A flat sheet edge with loops around it is an awkward surface for a small helical protein to hold. The strands offer small apolar side chains and a few aromatic ones, but acidic residues sit among them, and the surrounding loops are mostly polar. A binder must therefore cover greasy ground without burying charges that have no partner, and it has to do so with side chains projecting from one face of a helix. The target here was a DUF5666 domain-containing protein from Acidobacteriota, and the binder was a minibinder of 88 residues. Every structure and every outcome below was computed, and only experiments could confirm them.

The target's sequence: MKTKLAVAGLLLVCWPLAAHHGTGTYDSTKSVTLSGTVTEFAYTNPHAALYFDVKDAKGKVVNWAIEMNSPGVLTRAGWNKRTFKAGDQITITVRPAKAGTPVGLINRAQPVIVNGKQVLSGDRTANAID
The binder's starting sequence: NPEEEESEKMAREAAALLQEAVRLLSEALNNPDADLDEIEEKLNQALDRLVEIVGKEKDPKLRRQNMQILGTVRSLLQEVRALREARQ

Predicted starting complex, target first:
């Protein structure tokens, strides 16, 4: 008596190729939470952008530029052109540029704090920039 | 002024990257046999350089302009990706 040789189905392990060679310059494997002072919020097509000053450990001020989704996407998520104003004290989470420059992509899976108040909750279903 | 010369060079480069990205999208839209993987790779290379330009620029007005160009090129990449999916 011999058991039929069942051809084991090919175990296709879909591992994330993008974790090694992701598209674009932002490190999708990192999230950095930054606190600072808003200098400008540009709520314009095709993508909104936020600029804010972060003081590093040595007291040096570095202005960060943050790429965001389109105004349409952000508006559906509860944002508007007044979500940030120059002078606002903010805490925001970004995916940093791989080159280590002060440029990042918004991580909307994390909350946004403005002047000590959570104004937007995290959205775990948030997708990459559209 | 060396700092102004670098900013002017970066501004010309950002404009050229946008012009190339528009050309690549036009090829993707008008040529059904276009190599969309190659076009996407070139658009990603343009995005990598544009992020570097934004990070290096110290003049706030020029950084905003460079960030606008970056956002536009990223939107063109998303159009190419959508086109690839539609042609499968």
């Amino acid at each position: 008596m011999k058991t039929k040789l069942a051809v084991a189905g090919l175990l296709l392990v879909c591992w994330p190729l993008a974790a090694h060679h992701g598209t674009g310059t932002y490190d999708s494997t990192k999230s950095v939470t930054l606190s600072g002072t808003v200098t400008e919020f540009a709520y314009t097509n095709p993508h909104a952008a936020l600029y804010f000053d972060v003081k590093d450990a040595k007291g040096k001020v570095v202005n960060w530029a943050i790429e965001m989704n389109s105004p349409g996407v952000l508006t559906r998520a509860g944002w508007n052109k007044r979500t940030f104003k120059a002078g606002d004290q903010i805490t925001i989470t970004v995916r940093p540029a791989k080159a280590g420059t002060p440029v990042g992509l918004i991580n909307r899976a994390q909350p946004v704090i403005v002047n000590g108040k959570q104004v937007l909750s995290g959205d775990r279903t948030a997708n990459a920039i559209d | 002024n060396p700092e102004e010369e670098e900013s002017e060079k970066m501004a010309r480069e950002a404009a050229a990257l946008l012009q190339e990205a528009v050309r690549l999208l036009s090829e993707a839209l008008n040529n059904p046999d276009a190599d969309l993987d190659e076009i996407e790779e070139k658009l990603n290379q343009a995005l990598d350089r544009l992020v570097e330009i934004v990070g290096k620029e110290k003049d706030p007005k020029l950084r905003r302009q460079n960030m606008q160009i970056l956002g536009t090129v990223r939107s063109l990449l998303q159009e190419v990706r959508a086109l690839r999916e539609a042609r499968q």

Two binder helices faced the target. On helix 3, R63 hydrogen-bonded to the target's N63, through both its side chain and its backbone. R64 paired with E40, M67 lay among A49, Y51, A65, I66 and E67, and R74 formed a salt bridge with E67. On helix 2, D48 and V51 met the loop around T25, while V54 rested on V103. Each design below changed the parent sequence, meaning the best one so far, and was compared with it on predicted binding. Replacements were carried forward only when the design scored above its parent.

The first design combined N44→H, D48→V and L70→F. In the parent sequence, N44 had no steady contact, D48 hydrogen-bonded to the backbone of the target's T25, and L70 lay against E67. The design scored far below the parent, which stayed in place. H44 now touched G24 and F70 reached T25 and Y26, but V48 had no steady partner and the whole binder shifted. Losing the hydrogen bond at position 48 may have contributed, though three simultaneous changes cannot be separated.

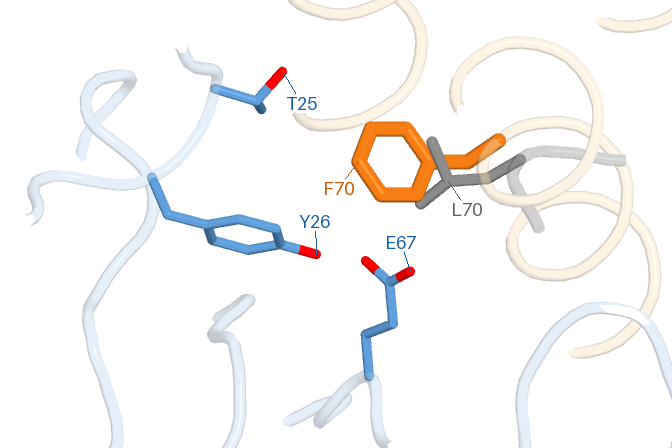
L70→F near the target's T25, Y26 and E67, with the old side chain in gray, the new one in orange and the target's residues in blue. Here and below, any dashes link polar atoms that lie close in one sampled model; the text follows the consensus of the predictions, so the two can differ.

Next came R74→M, alone. R74 sat on helix 3, touching the target's H47, E67 and I129 and holding a salt bridge with E67. The score was about level with the parent's, so the parent sequence stood. M74 gave up the charge pair but kept H47 and I129 and added Y26. Apolar contact with that aromatic residue may have offset the lost salt bridge.

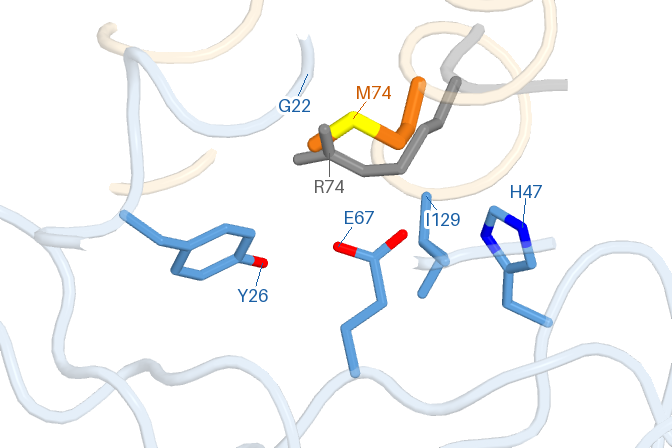
R74→M with the target's G22, Y26, H47, E67 and I129.

The third design carried R64→N. R64, also on helix 3, formed a salt bridge with the target's E40 and lay against Y51. Predicted binding hardly moved, and R64 was retained. N64 was too short to keep the contact with E40 but hydrogen-bonded to Y51, which perhaps made up for the missing charge pair.

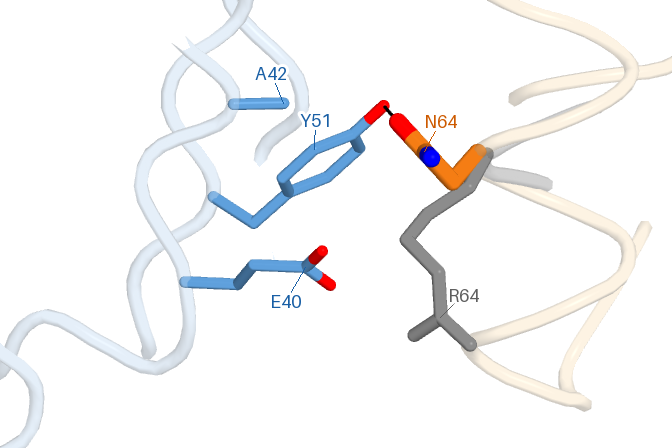
R64→N with the target's E40, A42 and Y51.

N44→Q + M67→K + R74→G followed. N44 was idle, M67 filled the apolar patch formed by A49, Y51, A65 and I66 beside E67, and R74 paired with E67. The predicted effect was strongly negative and none of the three was kept. The model no longer settled on a trustworthy placement, so there are no new contacts to interpret. A positive charge in place of M67 would suit the apolar patch poorly, but the combination does not prove that this was the cause.

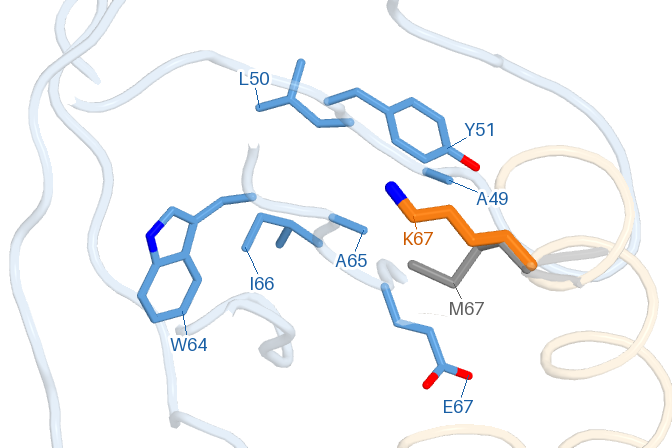
M67→K, laid onto the earlier design's pose, with the target's A49, L50, Y51, W64, A65, I66 and E67.

R63→S was a single replacement at the start of helix 3, where R63 hydrogen-bonded to the target's N63 and to its backbone. This design scored below the parent, and R63 remained. S63 made only slight contact with Y51, and the hydrogen bonds to N63 were gone. Serine is polar too, but its side chain is probably too short to reach.

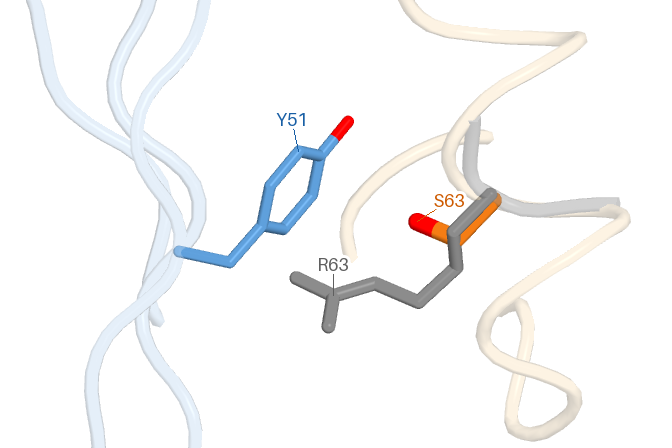
R63→S, with the old binder laid onto the new pose, near the target's Y51.

M67→I tested the middle of helix 3, where M67 touched A49, Y51, A65, I66 and E67 on the target. It scored far below the parent, which was left unchanged. No dependable docking was predicted, so the new side chain's contacts cannot be read. Isoleucine is as apolar as methionine but shorter and branched, which suggests that shape and reach mattered here as well as greasiness.

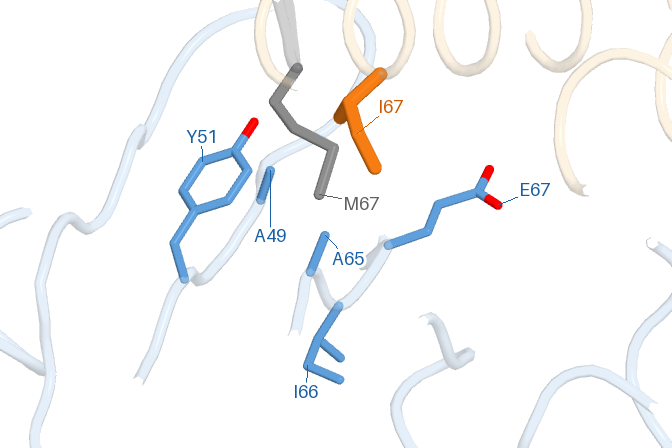
M67→I with the target's A49, Y51, A65, I66 and E67.

Then R63→L, R74→E and R81→A were made together. R63 hydrogen-bonded to the target's N63, R74 formed its salt bridge with E67, and R81 had no steady contact. The design fell far below the parent, and all three arginines stayed. Again the binder had no reliable predicted position. E74 would have set a negative charge near the negative E67, a likely source of repulsion, but the effect of each change remains unknown.

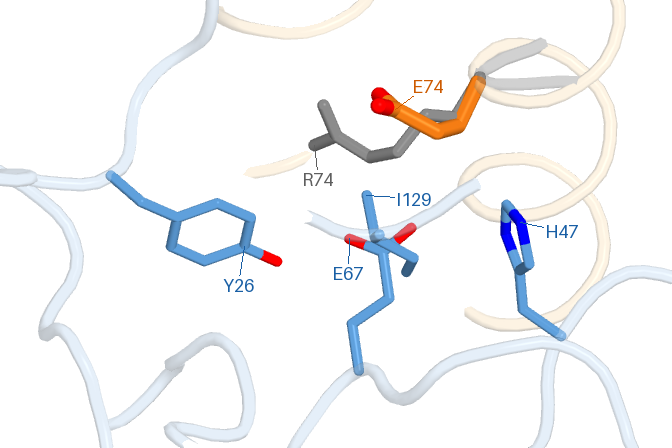
R74→E, laid onto the earlier design's pose, with the target's Y26, H47, E67 and I129.

N44→Q was next tried by itself, at a helix 2 position where N44 had no steady contact with the target. The score was essentially unchanged, and N44 was kept. Q44 only grazed T23, G24 and T25. Since this replacement alone cost nothing noticeable, the collapse of the earlier trio containing it more likely came from M67→K, R74→G or the combination.

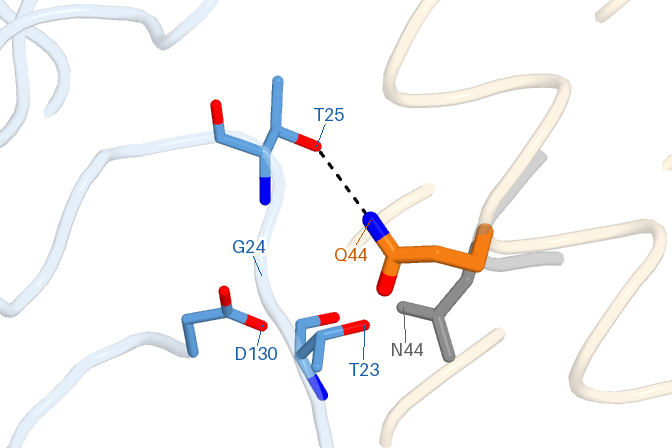
N44→Q with the target's T23, G24, T25 and D130.

L70→H changed a helix 3 residue that lay against the target's E67. The predicted effect was strongly negative, so L70 stayed. This happened even though H70 gained a hydrogen bond to E67 and D48 gained one to T25. The contacts do not explain the drop, and the lesson is that an added hydrogen bond does not guarantee a gain.

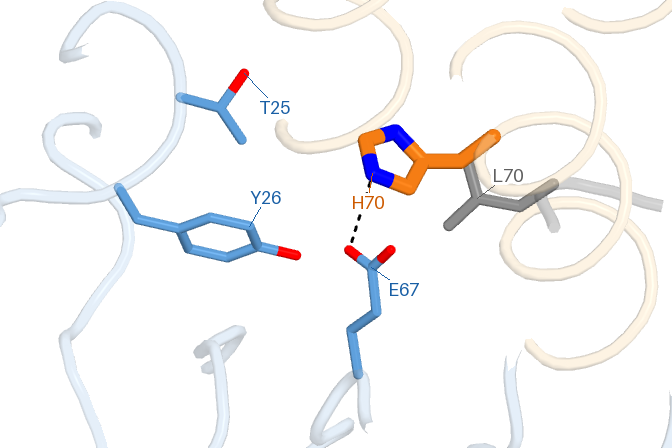
L70→H with the target's T25, Y26 and E67.

Another trio joined M67→W, Q68→Y and L70→I. M67 covered the apolar patch, Q68 hydrogen-bonded to the backbone of the target's N45, and L70 touched E67. It scored far below the parent, which was not altered. The prediction gave no dependable interface. Bulky, rigid tryptophan may not have fitted where flexible methionine did, but the other two replacements share the doubt.

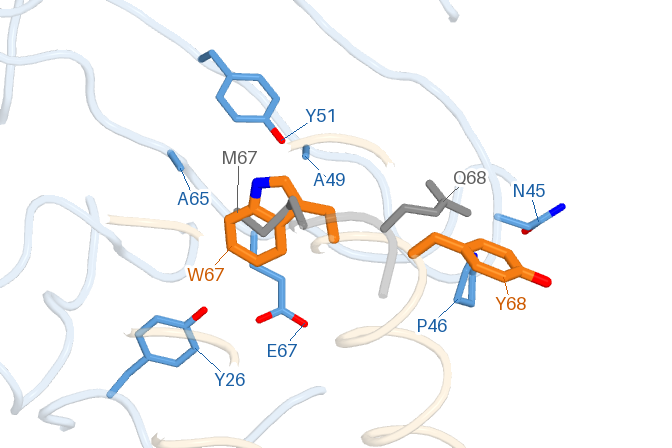
M67→W and Q68→Y with the target's Y26, N45, P46, A49, Y51, A65 and E67.

G55→N moved attention to helix 2, where G55 lightly brushed the target's T101, P102 and V103. The design scored far below its parent, and the glycine was retained. No convincing pose emerged. A glycine this close to the target leaves little space for a side chain, so crowding is a reasonable inference.

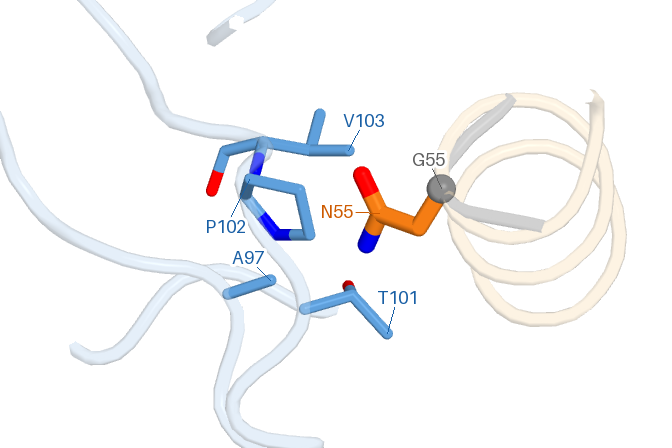
G55→N, laid onto the earlier design's pose, with the target's A97, T101, P102 and V103.

R64→A, L70→D and T72→I were combined on helix 3. R64 paired with the target's E40 and touched Y51, L70 lay against E67, and T72 only skimmed P46. The result was below the parent, and nothing was carried forward. I72 gained contact with P46, but A64 lost the salt bridge and D70 brought a negative charge close to E67. That repulsion is a plausible cost, although the three effects cannot be divided.

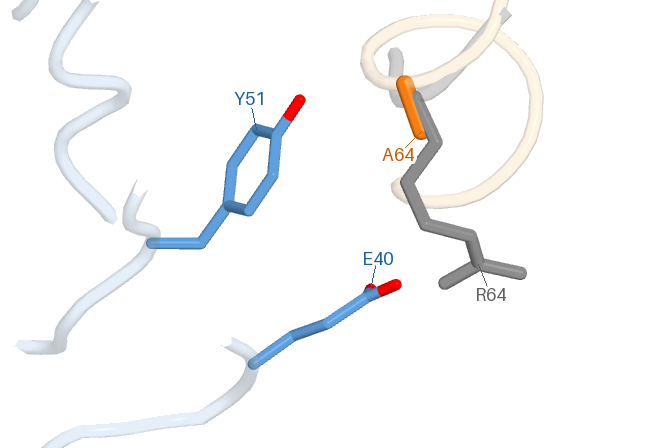
R64→A with the target's E40 and Y51.

G55→S placed a smaller polar side chain at the same glycine, which brushed T101, P102 and V103 on the target. It scored below the parent, and G55 stayed once more. S55 did hydrogen-bond to T101 and lie against it. Even so, the score fell, which is consistent with a site too tight for any side chain at all.

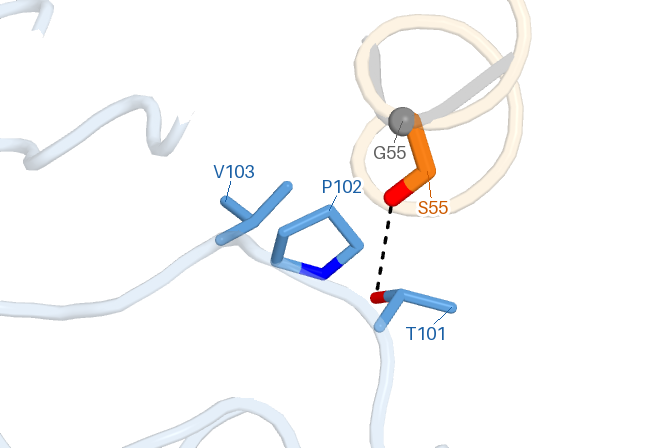
G55→S, with the old binder laid onto the new pose, near the target's T101, P102 and V103.

M67→Y put an aromatic residue where M67 met A49, Y51, A65, I66 and E67 of the target. The design scored far below the parent, so M67 was kept. The placement was again untrustworthy. Tyrosine is large but rigid and carries a polar hydroxyl, so it may be a poor substitute for a slim, flexible apolar chain.

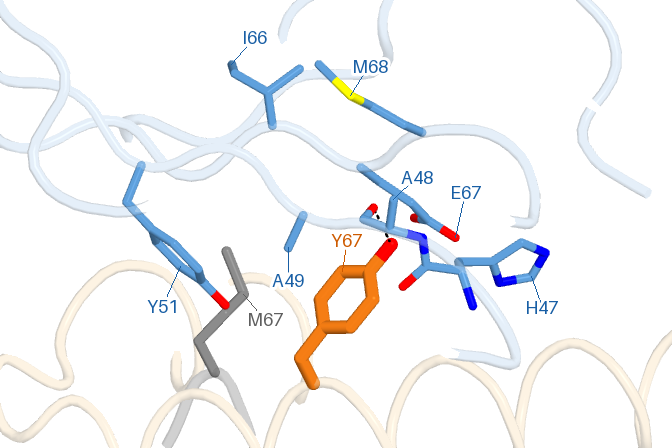
M67→Y with the target's H47, A48, A49, Y51, I66, E67 and M68.

R63→K exchanged one positive residue for another, at the position that hydrogen-bonded to the target's N63 and its backbone. The predicted effect was positive, and K63 entered the parent sequence. K63 kept both hydrogen bonds and added contact with Y51. Lysine is still long enough to reach N63, and its slim apolar stem may have suited the aromatic neighbor.

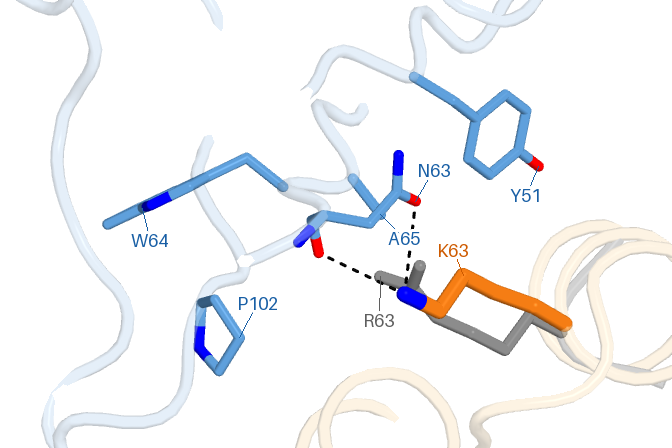
R63→K with the target's Y51, N63, W64, A65 and P102.

With K63 in place, D48→L + Q68→S + R74→Q came next. D48 now hydrogen-bonded to the side chain of the target's T25, Q68 only skimmed T44, N45 and P46, and R74 held its salt bridge with E67. This design scored below the parent, which was unchanged. L48 touched T25 and Q74 hydrogen-bonded to E67, but S68 found no steady partner, L70 lost E67 and the pose shifted. With so much moving at once, the contacts do not single out a cause.

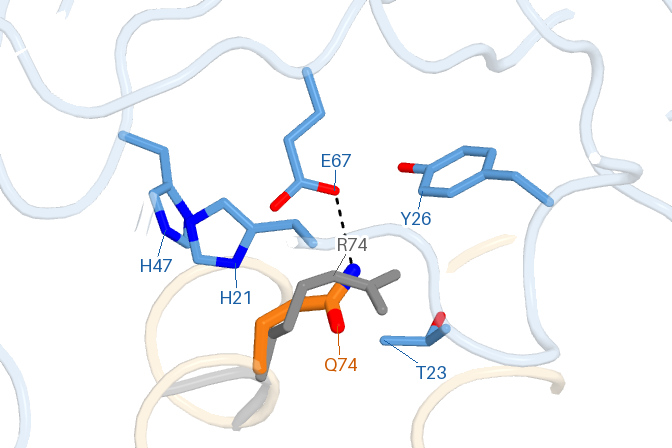
R74→Q, with the old binder laid onto the new pose, near the target's H21, T23, Y26, H47 and E67.

Q68→Y was then made alone, where Q68 made only slight contact with the target's T44, N45 and P46. It scored level with the parent, and Q68 was kept. Y68 lay against P46, and R81 formed a salt bridge with D130, the last residue of the target. Aromatic contact with a proline is usually favorable, but here it brought no visible benefit.

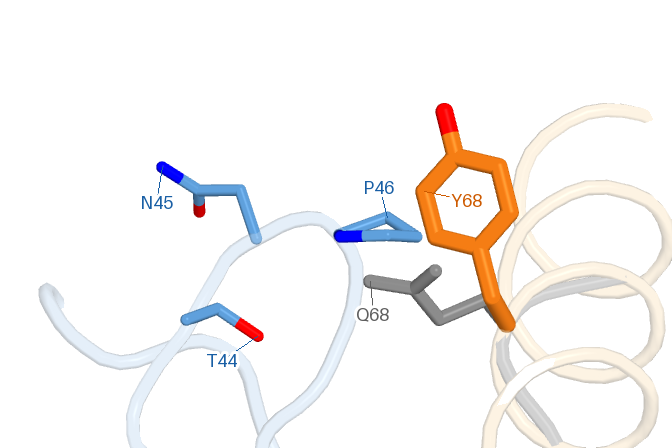
Q68→Y with the target's T44, N45 and P46.

D48→Y altered helix 2, where D48 hydrogen-bonded to the target's T25. The design scored above the parent, and Y48 was carried forward beside K63. The tyrosine left T25 and lay against K98 and A99, while the backbone of V51 hydrogen-bonded to T101 and R74 to T25. An aromatic ring can pair well with a lysine, which may account for part of the gain.

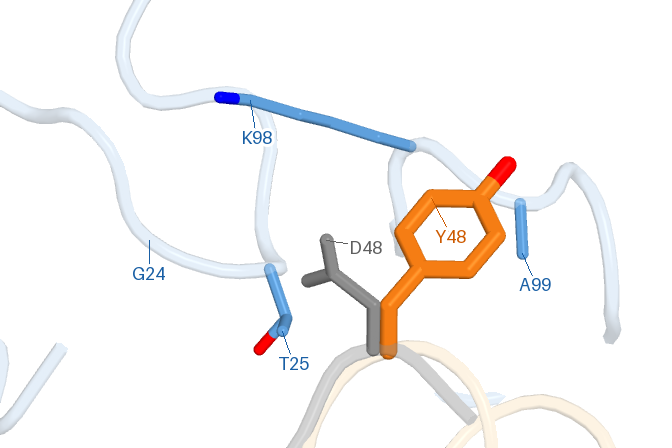
D48→Y with the target's G24, T25, K98 and A99.

The last design joined V51→A, G71→M and S75→D. V51 touched the target's V103 and hydrogen-bonded to T101 through its backbone, while G71 and S75 both skimmed P46 and H47, with G71 also near E67. It scored above the parent, and all three were kept. A51 retained the backbone hydrogen bond but lost V103, which M67 now reached. M71 covered H47, A49 and E67, and D75 hydrogen-bonded to H47. Filling the space beside glycine with a long apolar chain is a likely benefit, but the credit belongs to the trio.

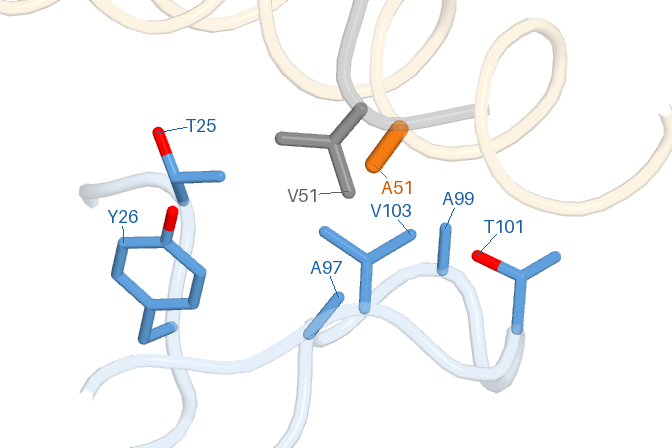
V51→A with the target's T25, Y26, A97, A99, T101 and V103.

That final design was the best overall, scoring far above the starting sequence, with a confident predicted interface. It carried D48→Y, V51→A, R63→K, G71→M and S75→D.

The final binder sequence: NPEEEESEKMAREAAALLQEAVRLLSEALNNPDADLDEIEEKLNQALYRLAEIVGKEKDPKLKRQNMQILMTVRDLLQEVRALREARQ

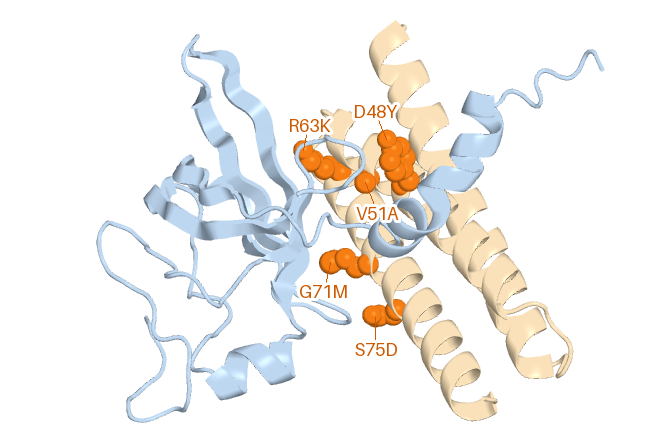
The whole final complex, with the target in pale blue, the binder in pale orange and the side chains that differ from the start as orange spheres.

What does this target want from a binder? The predictions favored one face of helix 3 as the main contact, supported by helix 2. At the center, position 67 called for methionine: isoleucine and tyrosine each failed alone, and lysine and tryptophan failed in company. Position 63 favored a long, positive side chain that could reach the target's N63, with lysine ahead of arginine and serine too short. Beside it, R64 could pair with E40, yet asparagine did about as well, so that salt bridge seems helpful rather than essential.

Near E67, position 74 accepted either arginine or methionine. Glutamate there, and aspartate at position 70, appeared only in losing combinations, but placing negative charge beside E67 is best avoided. L70 itself should be left alone, since histidine was costly despite its new hydrogen bond. Methionine at 71 and aspartate at 75, facing A49 and H47, look promising, though they were tested only together and with V51→A.

On helix 2, tyrosine at 48 was favored beside K98 and A99, whereas valine and leucine there appeared only in losing combinations. Position 55 should remain glycine, because both serine and asparagine lowered the score. Positions 44 and 68 tolerated a single change without gain, so they offer little leverage. The broader lesson is to judge a replacement by the whole interface: fit at the apolar center and compatible charge around it counted for more, in these predictions, than any single added contact.